Q: What is the target, and where is the site?

A: It is a pentapeptide repeat-containing protein from Pseudonocardiaceae, possibly a single domain. The site spans strands and loops near its N-terminus.

Q: Here is the target: MTEVVNTGSTFEECTFGNVKFNASRHASAAFINCTFKRCNLFDTEFEGCKLVGSVFSECTTRPMRVRGGDWSFAVLSGLDLRNCVFRDVRMRETDLTAADCEKAEFLNVDMASAQLDRIRLVGADLRGSDISALNPLNAEVKGAIIGVEQAMTIAQSLGFTVR

And the starting minibinder: MTEEEAAQLAIDALNEIAGNRIDDDDDDDDISIMRARIEVEEGGEEFEVTLTAYWDPDEGRWVIESTEVEKLS

In silico complex, binder last:
């Protein structure tokens, strides 16, 4: 199977089981409330895609690259997302509980109200992202890169008054 | 476009995106059946096709088991 390029398709409430998405490229496509079970997403690229409410379980997701689009309410809990890239994407209320995001990039990502309990962000780059939902006491953040504005947000979440 | 033609467009789209599967020795797995809702369009007419498909290992593709077609425009 040669590399798949998917432009503009819309799938709703689909269940993708045991599908090889590896090395596929998706642009301006929509996978709304879909389930990806035991899929291979190695080297998969999503650009400007909607994955609202979609659930990933038992998938191979390292590395996966996401640029733009809307992944709000997606469920990525427990996935191995090491070295994955998320840039300029809306991820509000996305479930990243217990995901391994070591050395992942979350650049200019809106993660408001995301589920980040027990997330592993060792060495991850978070600059430009809304990390207001991050509780550093319930996450692994050693070596994570943040900007000054984000540092103030973290201090405030811990109860400091920043002046 | 007829309902039969819309169903064919939907299964073609499904096989374009998901027609390559991981080799799996467990034939009892429920993941050999797919339920999908796929929007298709031709000639300014839009349809929503709700289908159930099974994986045909001899043909290497998803095959329609049942469909329901709804014209959207």
């Amino acid at each position: 199977m040669t590399e798949v390029v998917n432009t503009g398709s819309t799938f709703e409430e689909c269940t993708f089981g045991n599908v090889k998405f590896n090395a596929s490229r998706h642009a301006s496509a929509a996978f709304i409330n879909c389930t990806f079970k035991r899929c291979n997403l190695f080297d998969t690229e999503f650009e400007g895609c909607k994955l609202v409410g979609s659930v990933f379980s038992e998938c191979t997701t390292r590395p996966m690259r996401v640029r733009g689009g809307d992944w709000s309410f997606a469920v990525l809990s427990g996935l191995d997302l090491r070295n994955c890239v998320f840039r300029d994407v809306r991820m509000r209320e996305t479930d990243l509980t217990a995901a391994d995001c070591e050395k992942a990039e979350f650049l200019n990502v809106d993660m408001a109200s995301a589920q980040l309990d027990r997330i592993r962000l060792v060495g991850a780059d978070l600059r430009g992202s809304d990390i207001s939902a991050l509780n550093p006491l319930n996450a692994e953040v050693k070596g994570a890169i943040i900007g000054v504005e984000q540092a103030m947000t973290i201090a405030q979440s811990l109860g400091f008054t920043v002046r | 476009m007829t309902e039969e033609e819309a169903a064919q467009l939907a299964i073609d789209a499904l096989n374009e995106i998901a027609g390559n599967r991981i080799d799996d020795d467990d034939d009892d797995d429920d993941i050999s059946i797919m339920r999908a809702r796929i929007e298709v369009e031709e000639g300014g007419e839009e349809f929503e096709v709700t289908l159930t498909a099974y994986w045909d290992p001899d043909e290497g593709r998803w095959v329609i088991e049942s469909t329901e077609v709804e014209k959207l425009s």

How are designs judged?

A: Every structure is predicted, and every outcome is computed from those structures rather than measured. Each round is compared with the parent sequence, the best design so far.

Q: The first round puts tyrosine in place of the binder's Asn20, leucine in place of Ile22 and glutamine in place of Arg35. What happens?

A: Predicted affinity falls sharply, with no reliable pose. In the parent, loop residues Asn20 and Ile22 make backbone hydrogen bonds with target Lys20 and Asn18, while strand residue Arg35 only grazes the target. Disturbing that loop may be responsible.

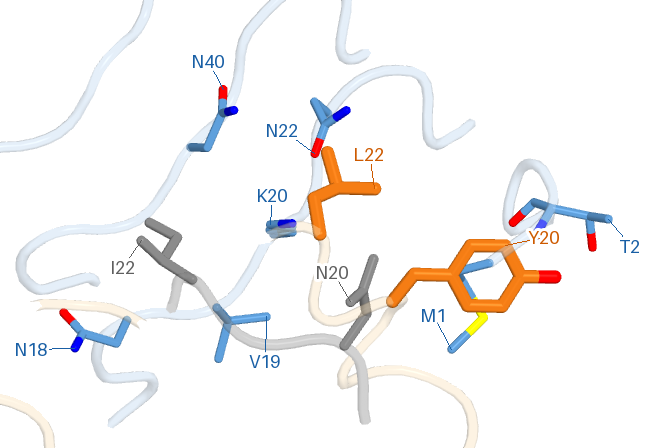
Tyr20 and Leu22, overlaid on the parent pose near target Asn18 and Lys20, with old side chains gray, new ones orange and target residues blue. In every panel, a dashed line is a polar contact in that particular model; the description keeps to bonds found in a majority of the models.

Q: What about leucine in place of Ile22 with aspartate in place of Ala36?

A: The pair underperforms badly in silico, leaving the placement uncertain. Strand residue Ala36 rests against target Cys14, where a charge may fit poorly, though Leu22 could also be responsible.

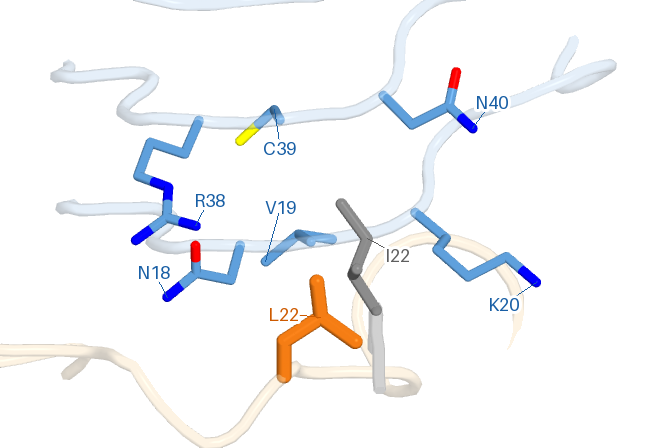
Leucine in place of Ile22, near target Asn18 and Lys20.

Q: Methionine in place of Ala13, phenylalanine in place of Leu14 and valine in place of Ile22?

A: These are expected to hurt greatly, and no dependable complex emerges. Ala13 and Leu14, in the first helix, skim target Phe11. Larger residues might crowd it, while valine could weaken the loop's packing.

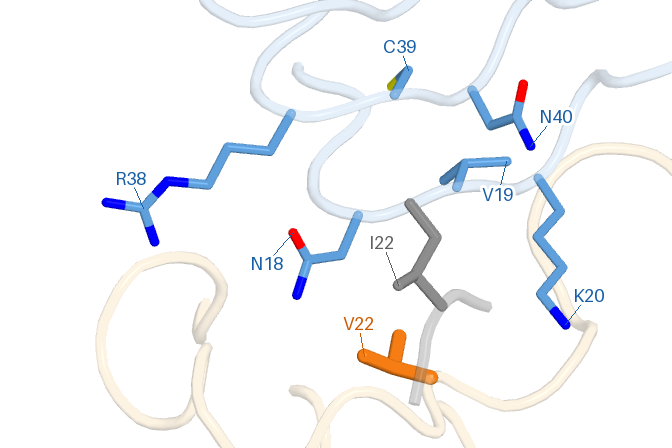
Valine in place of Ile22, overlaid on the parent pose near target Asn18 and Lys20.

Q: Asparagine in place of Asp24 and leucine in place of Met34?

A: Predicted affinity falls steeply, without a trustworthy pose. Loop residue Asp24 hardly reaches the target, but Met34, on the first strand, lies against target Thr15 and Phe16. Branched leucine may fit less well than flexible methionine.

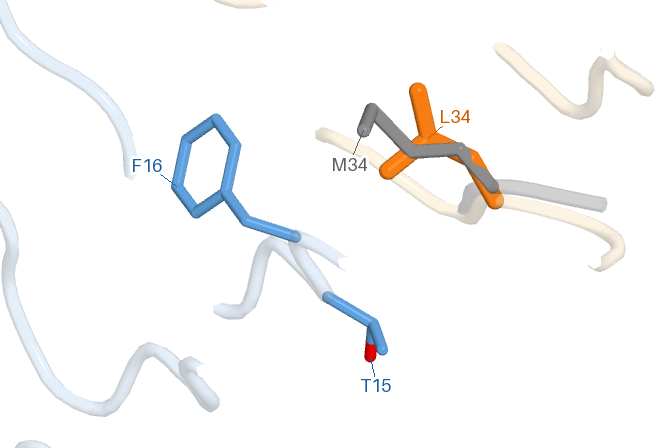
Leucine in place of Met34, overlaid on the parent pose beside target Thr15 and Phe16.

Q: Lysine in place of both Arg21 and Glu39?

A: Predicted affinity holds about level, so the parent stays. In the loop, Lys21 keeps arginine's hydrogen bond to the backbone of target Gly17. On the strand, Lys39 turns a repulsion from target Glu12 into a salt bridge and bonds to target Thr10's backbone. The contacts don't explain why no benefit follows.

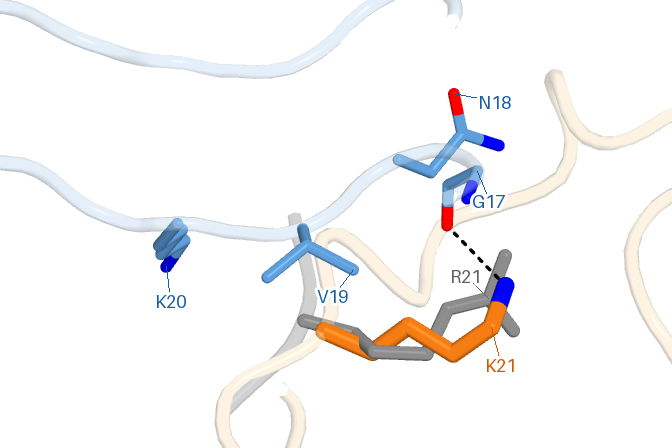
Lysine in place of Arg21, near target Gly17 and Asn18.

Q: Tryptophan in place of Asn20 and leucine in place of Arg21?

A: This variant underperforms heavily in silico and has no convincing pose. Leucine's side chain cannot donate arginine's hydrogen bond to target Gly17, and tryptophan may be awkward beside target Lys20.

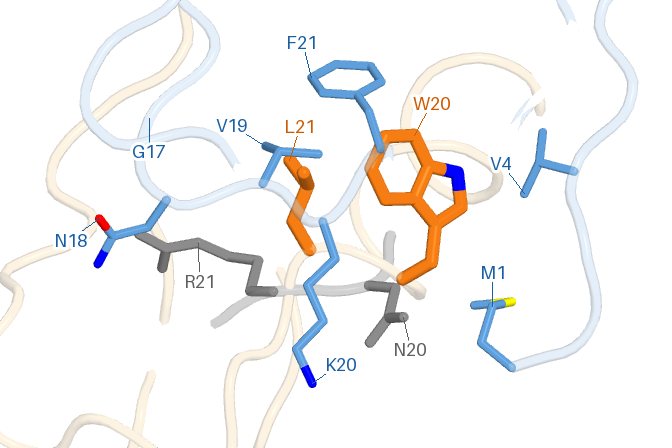
Trp20 and Leu21, overlaid on the parent pose along target Gly17 to Phe21.

Q: Leucine in place of Asn20 and alanine in place of Ile31?

A: A large fall in predicted affinity follows, with the docking unresolved. Ile31, in the second helix, covers target Gly17 and Asn18. Alanine may surrender that packing without compensation, or leucine may unsettle the loop.

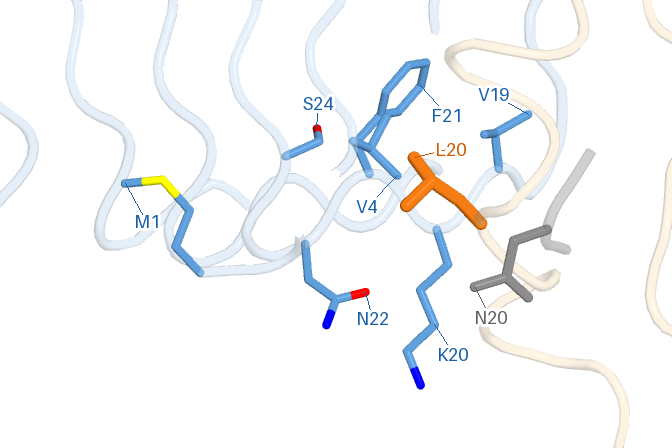
Leucine in place of Asn20, near target Val19 and Lys20.

Q: Aspartate in place of Ile31 and histidine in place of Arg35?

A: Predicted affinity rises, and this becomes the parent. Asp31 still touches target Gly17 and adds a salt bridge to target Arg38. His35 makes a backbone hydrogen bond with target Thr15 that arginine lacked, and binder Ile17 gains target Phe16 and Phe31. Charge complementarity and better strand pairing may both contribute.

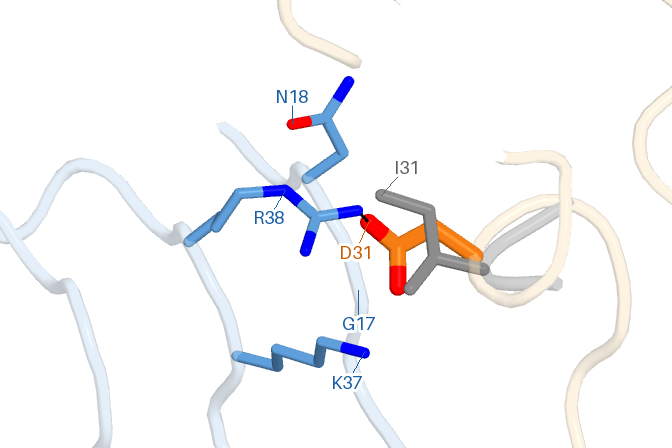
Aspartate in place of Ile31, near target Gly17, Lys37 and Arg38.

Q: Tryptophan in place of Ile22 and asparagine in place of His35?

A: Predicted affinity is essentially unchanged, and neither is kept. Trp22 preserves isoleucine's contacts and reaches target Cys39 and Asn40, while Asn35 loses the bond to target Thr15. Gain and loss may cancel.

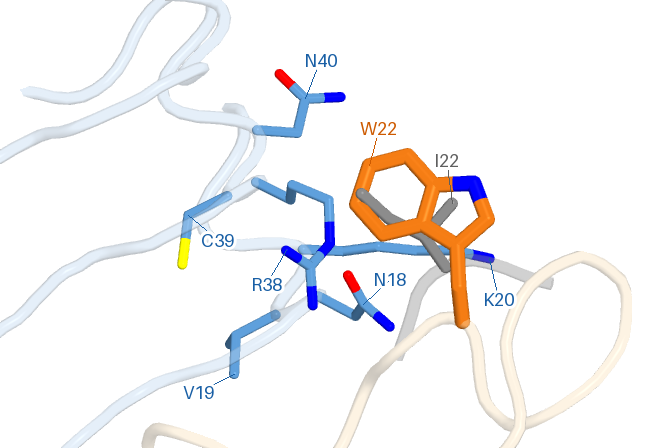
Tryptophan in place of Ile22, near target Asn18, Lys20, Cys39 and Asn40.

Q: Glutamate in place of Arg21 and glycine in place of Asp24?

A: Together they are expected to hurt severely. Glu21 loses the hydrogen bond to target Gly17, and the neighbouring backbone bonds to target Asn18 and Lys20 disappear. Position 24 makes no lasting contact either way, although glycine could loosen the loop.

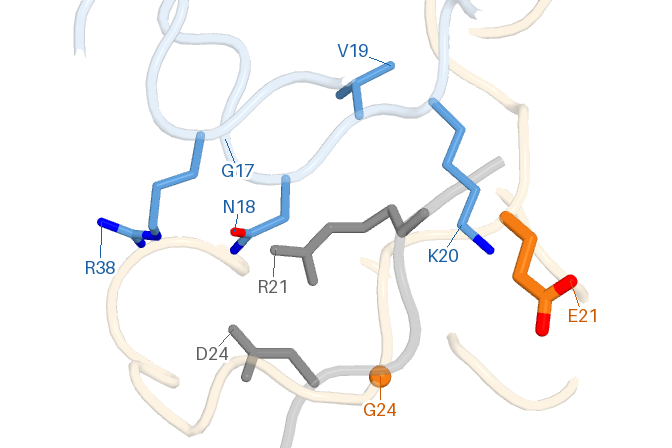
Glu21 and Gly24, with target Gly17 to Lys20 and Arg38.

Q: Lysine in place of both Asn20 and Arg37?

A: The pair outperforms in silico and is carried forward. Binder Lys20 keeps asparagine's backbone bond to target Lys20. Strand residue Lys37 retains the backbone bond to target Glu12 and the salt bridge to Glu13, but loses the bridge to Glu12. The gain may arise elsewhere, as binder Asp28 now pairs with target Arg38 and His35 bonds further to target Thr15.

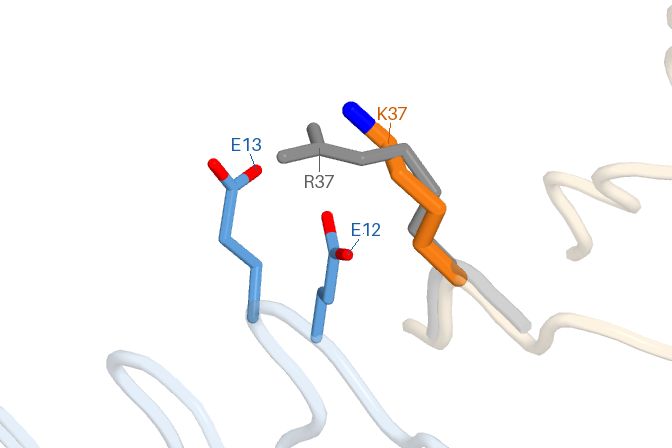
Lysine in place of Arg37, beside target Glu12 and Glu13.

Q: Phenylalanine in place of Ala18 and serine in place of Glu48?

A: Predicted affinity falls, so the parent stands. Ala18, in the first helix, nestles against target Phe16 and Val19. Phenylalanine reaches more aromatic residues, but the pose shifts and binder Ile17 loses target Phe11, Phe16 and Phe31. The ring may displace the helix, outweighing any relief from removing the second strand's Glu48 from beside target Glu12.

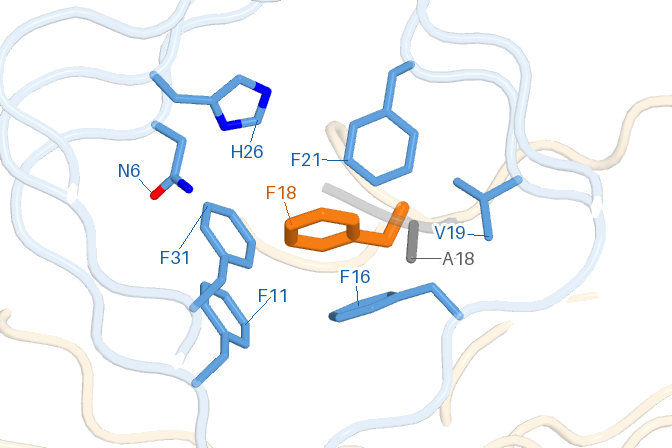
Phenylalanine in place of Ala18, among target Phe11, Phe16, Phe21 and Phe31.

Q: Alanine in place of Leu14, tyrosine in place of Glu16 and isoleucine in place of Lys37?

A: The trio underperforms drastically in silico, yielding no credible pose. The two helix positions only brush the target in the parent, so losing Lys37's salt bridge to target Glu13 is a plausible cause, though unproven.

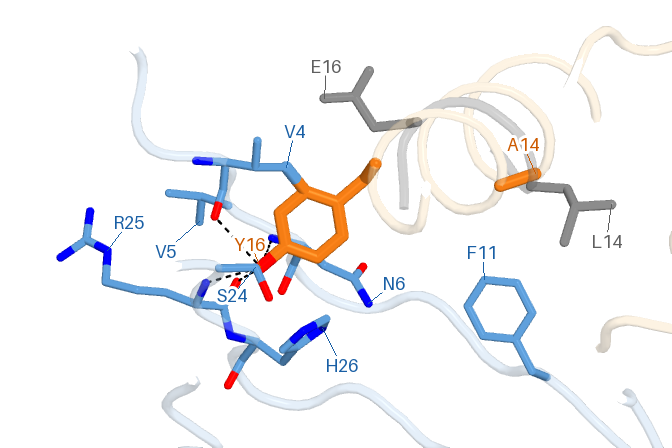
Ala14 and Tyr16, near target Val4, Val5 and Phe11.

Q: Valine in place of both Ile17 and Ile38, with histidine in place of Glu39?

A: These are expected to help, and all join the parent. Val17 keeps target Asn6 and Phe11 but releases Phe16, Phe21 and Phe31, while binder Ala13 and Leu14 settle onto Phe11. On the strand, Val38 still contacts target Phe11, and His39 replaces repulsion from target Glu12 with a hydrogen bond. Smaller side chains may let the helix sit closer, but no substitution can be credited alone.

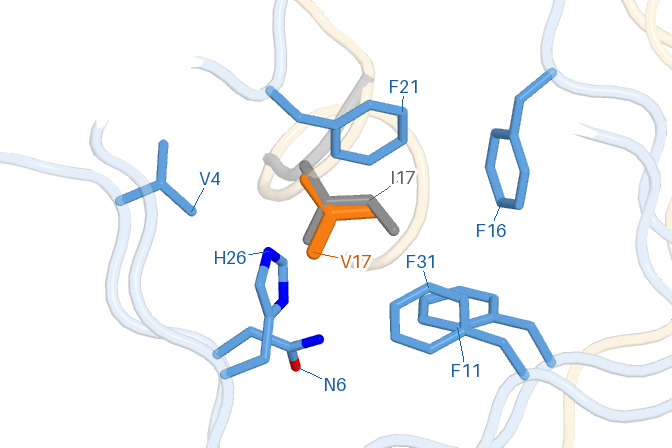
Valine in place of Ile17, near target Asn6, Phe11 and Phe16.

Q: Leucine in place of Arg21 and aspartate in place of Lys37?

A: Predicted affinity falls a long way, and the pose becomes unreliable. Leucine forfeits the side-chain bond to target Gly17, while aspartate would face target Glu12 and Glu13 with a like charge. Either could be damaging.

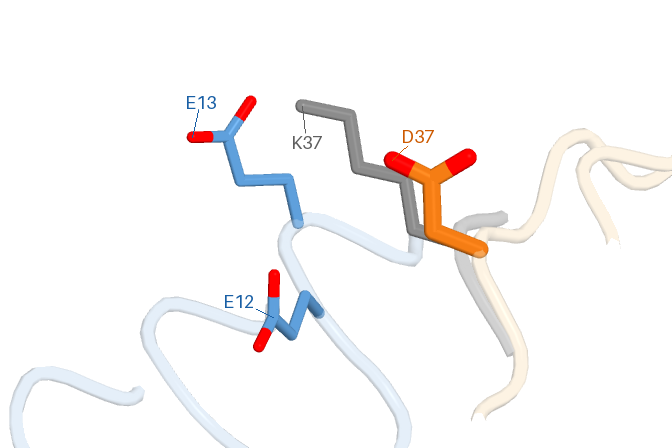
Aspartate in place of Lys37, beside target Glu12 and Glu13.

Q: Aspartate in place of Glu16 and asparagine in place of Arg21?

A: The variant underperforms by a wide margin in silico. Asp16 stays peripheral. Asn21 trades the bond to target Gly17 for bonds to Asn18, and binder Lys20 and Ile22 lose their backbone pairing. The loop appears to slip out of register.

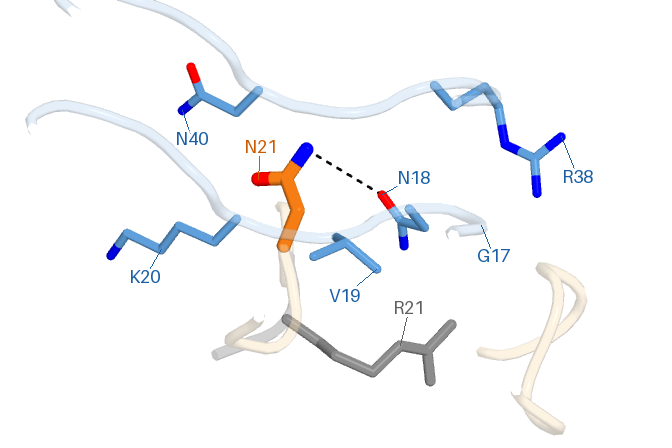
Asparagine in place of Arg21, along target Gly17 to Lys20.

Q: Which design is best overall?

A: The one from round fourteen, which far outperforms the start in silico and has a confidently predicted interface. It carries Val17, Lys20, Asp31, His35, Lys37, Val38 and His39.

Its sequence is: MTEEEAAQLAIDALNEVAGKRIDDDDDDDDDSIMHAKVHVEEGGEEFEVTLTAYWDPDEGRWVIESTEVEKLS

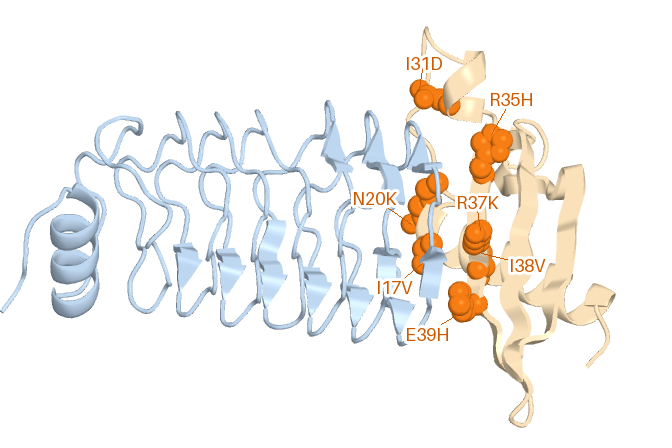
The final complex, with the target pale blue, the binder pale orange and side chains that differ from the start as orange spheres.

Q: What does this target want from a binder?

A: The predictions favor a strand whose backbone pairs with target Thr10, Glu12 and Thr15, with histidine at binder positions 35 and 39 and a positive charge at 37 facing target Glu13. They favor modest hydrophobic residues at binder positions 13, 14, 17, 18 and 38 against target Phe11 and Phe16, alongside Met34 and Ala36. An acid at binder position 31 suits target Arg38. The loop does best with positions 20 and 22 bonded to the target backbone and a long, positive side chain at 21 reaching target Gly17.

They disfavor shorter or acidic residues at binder position 21, hydrophobic or aromatic ones at 20, a bulky ring at 18 and loss of the positive charge at 37. Because substitutions always come in groups, each of these preferences is an inference.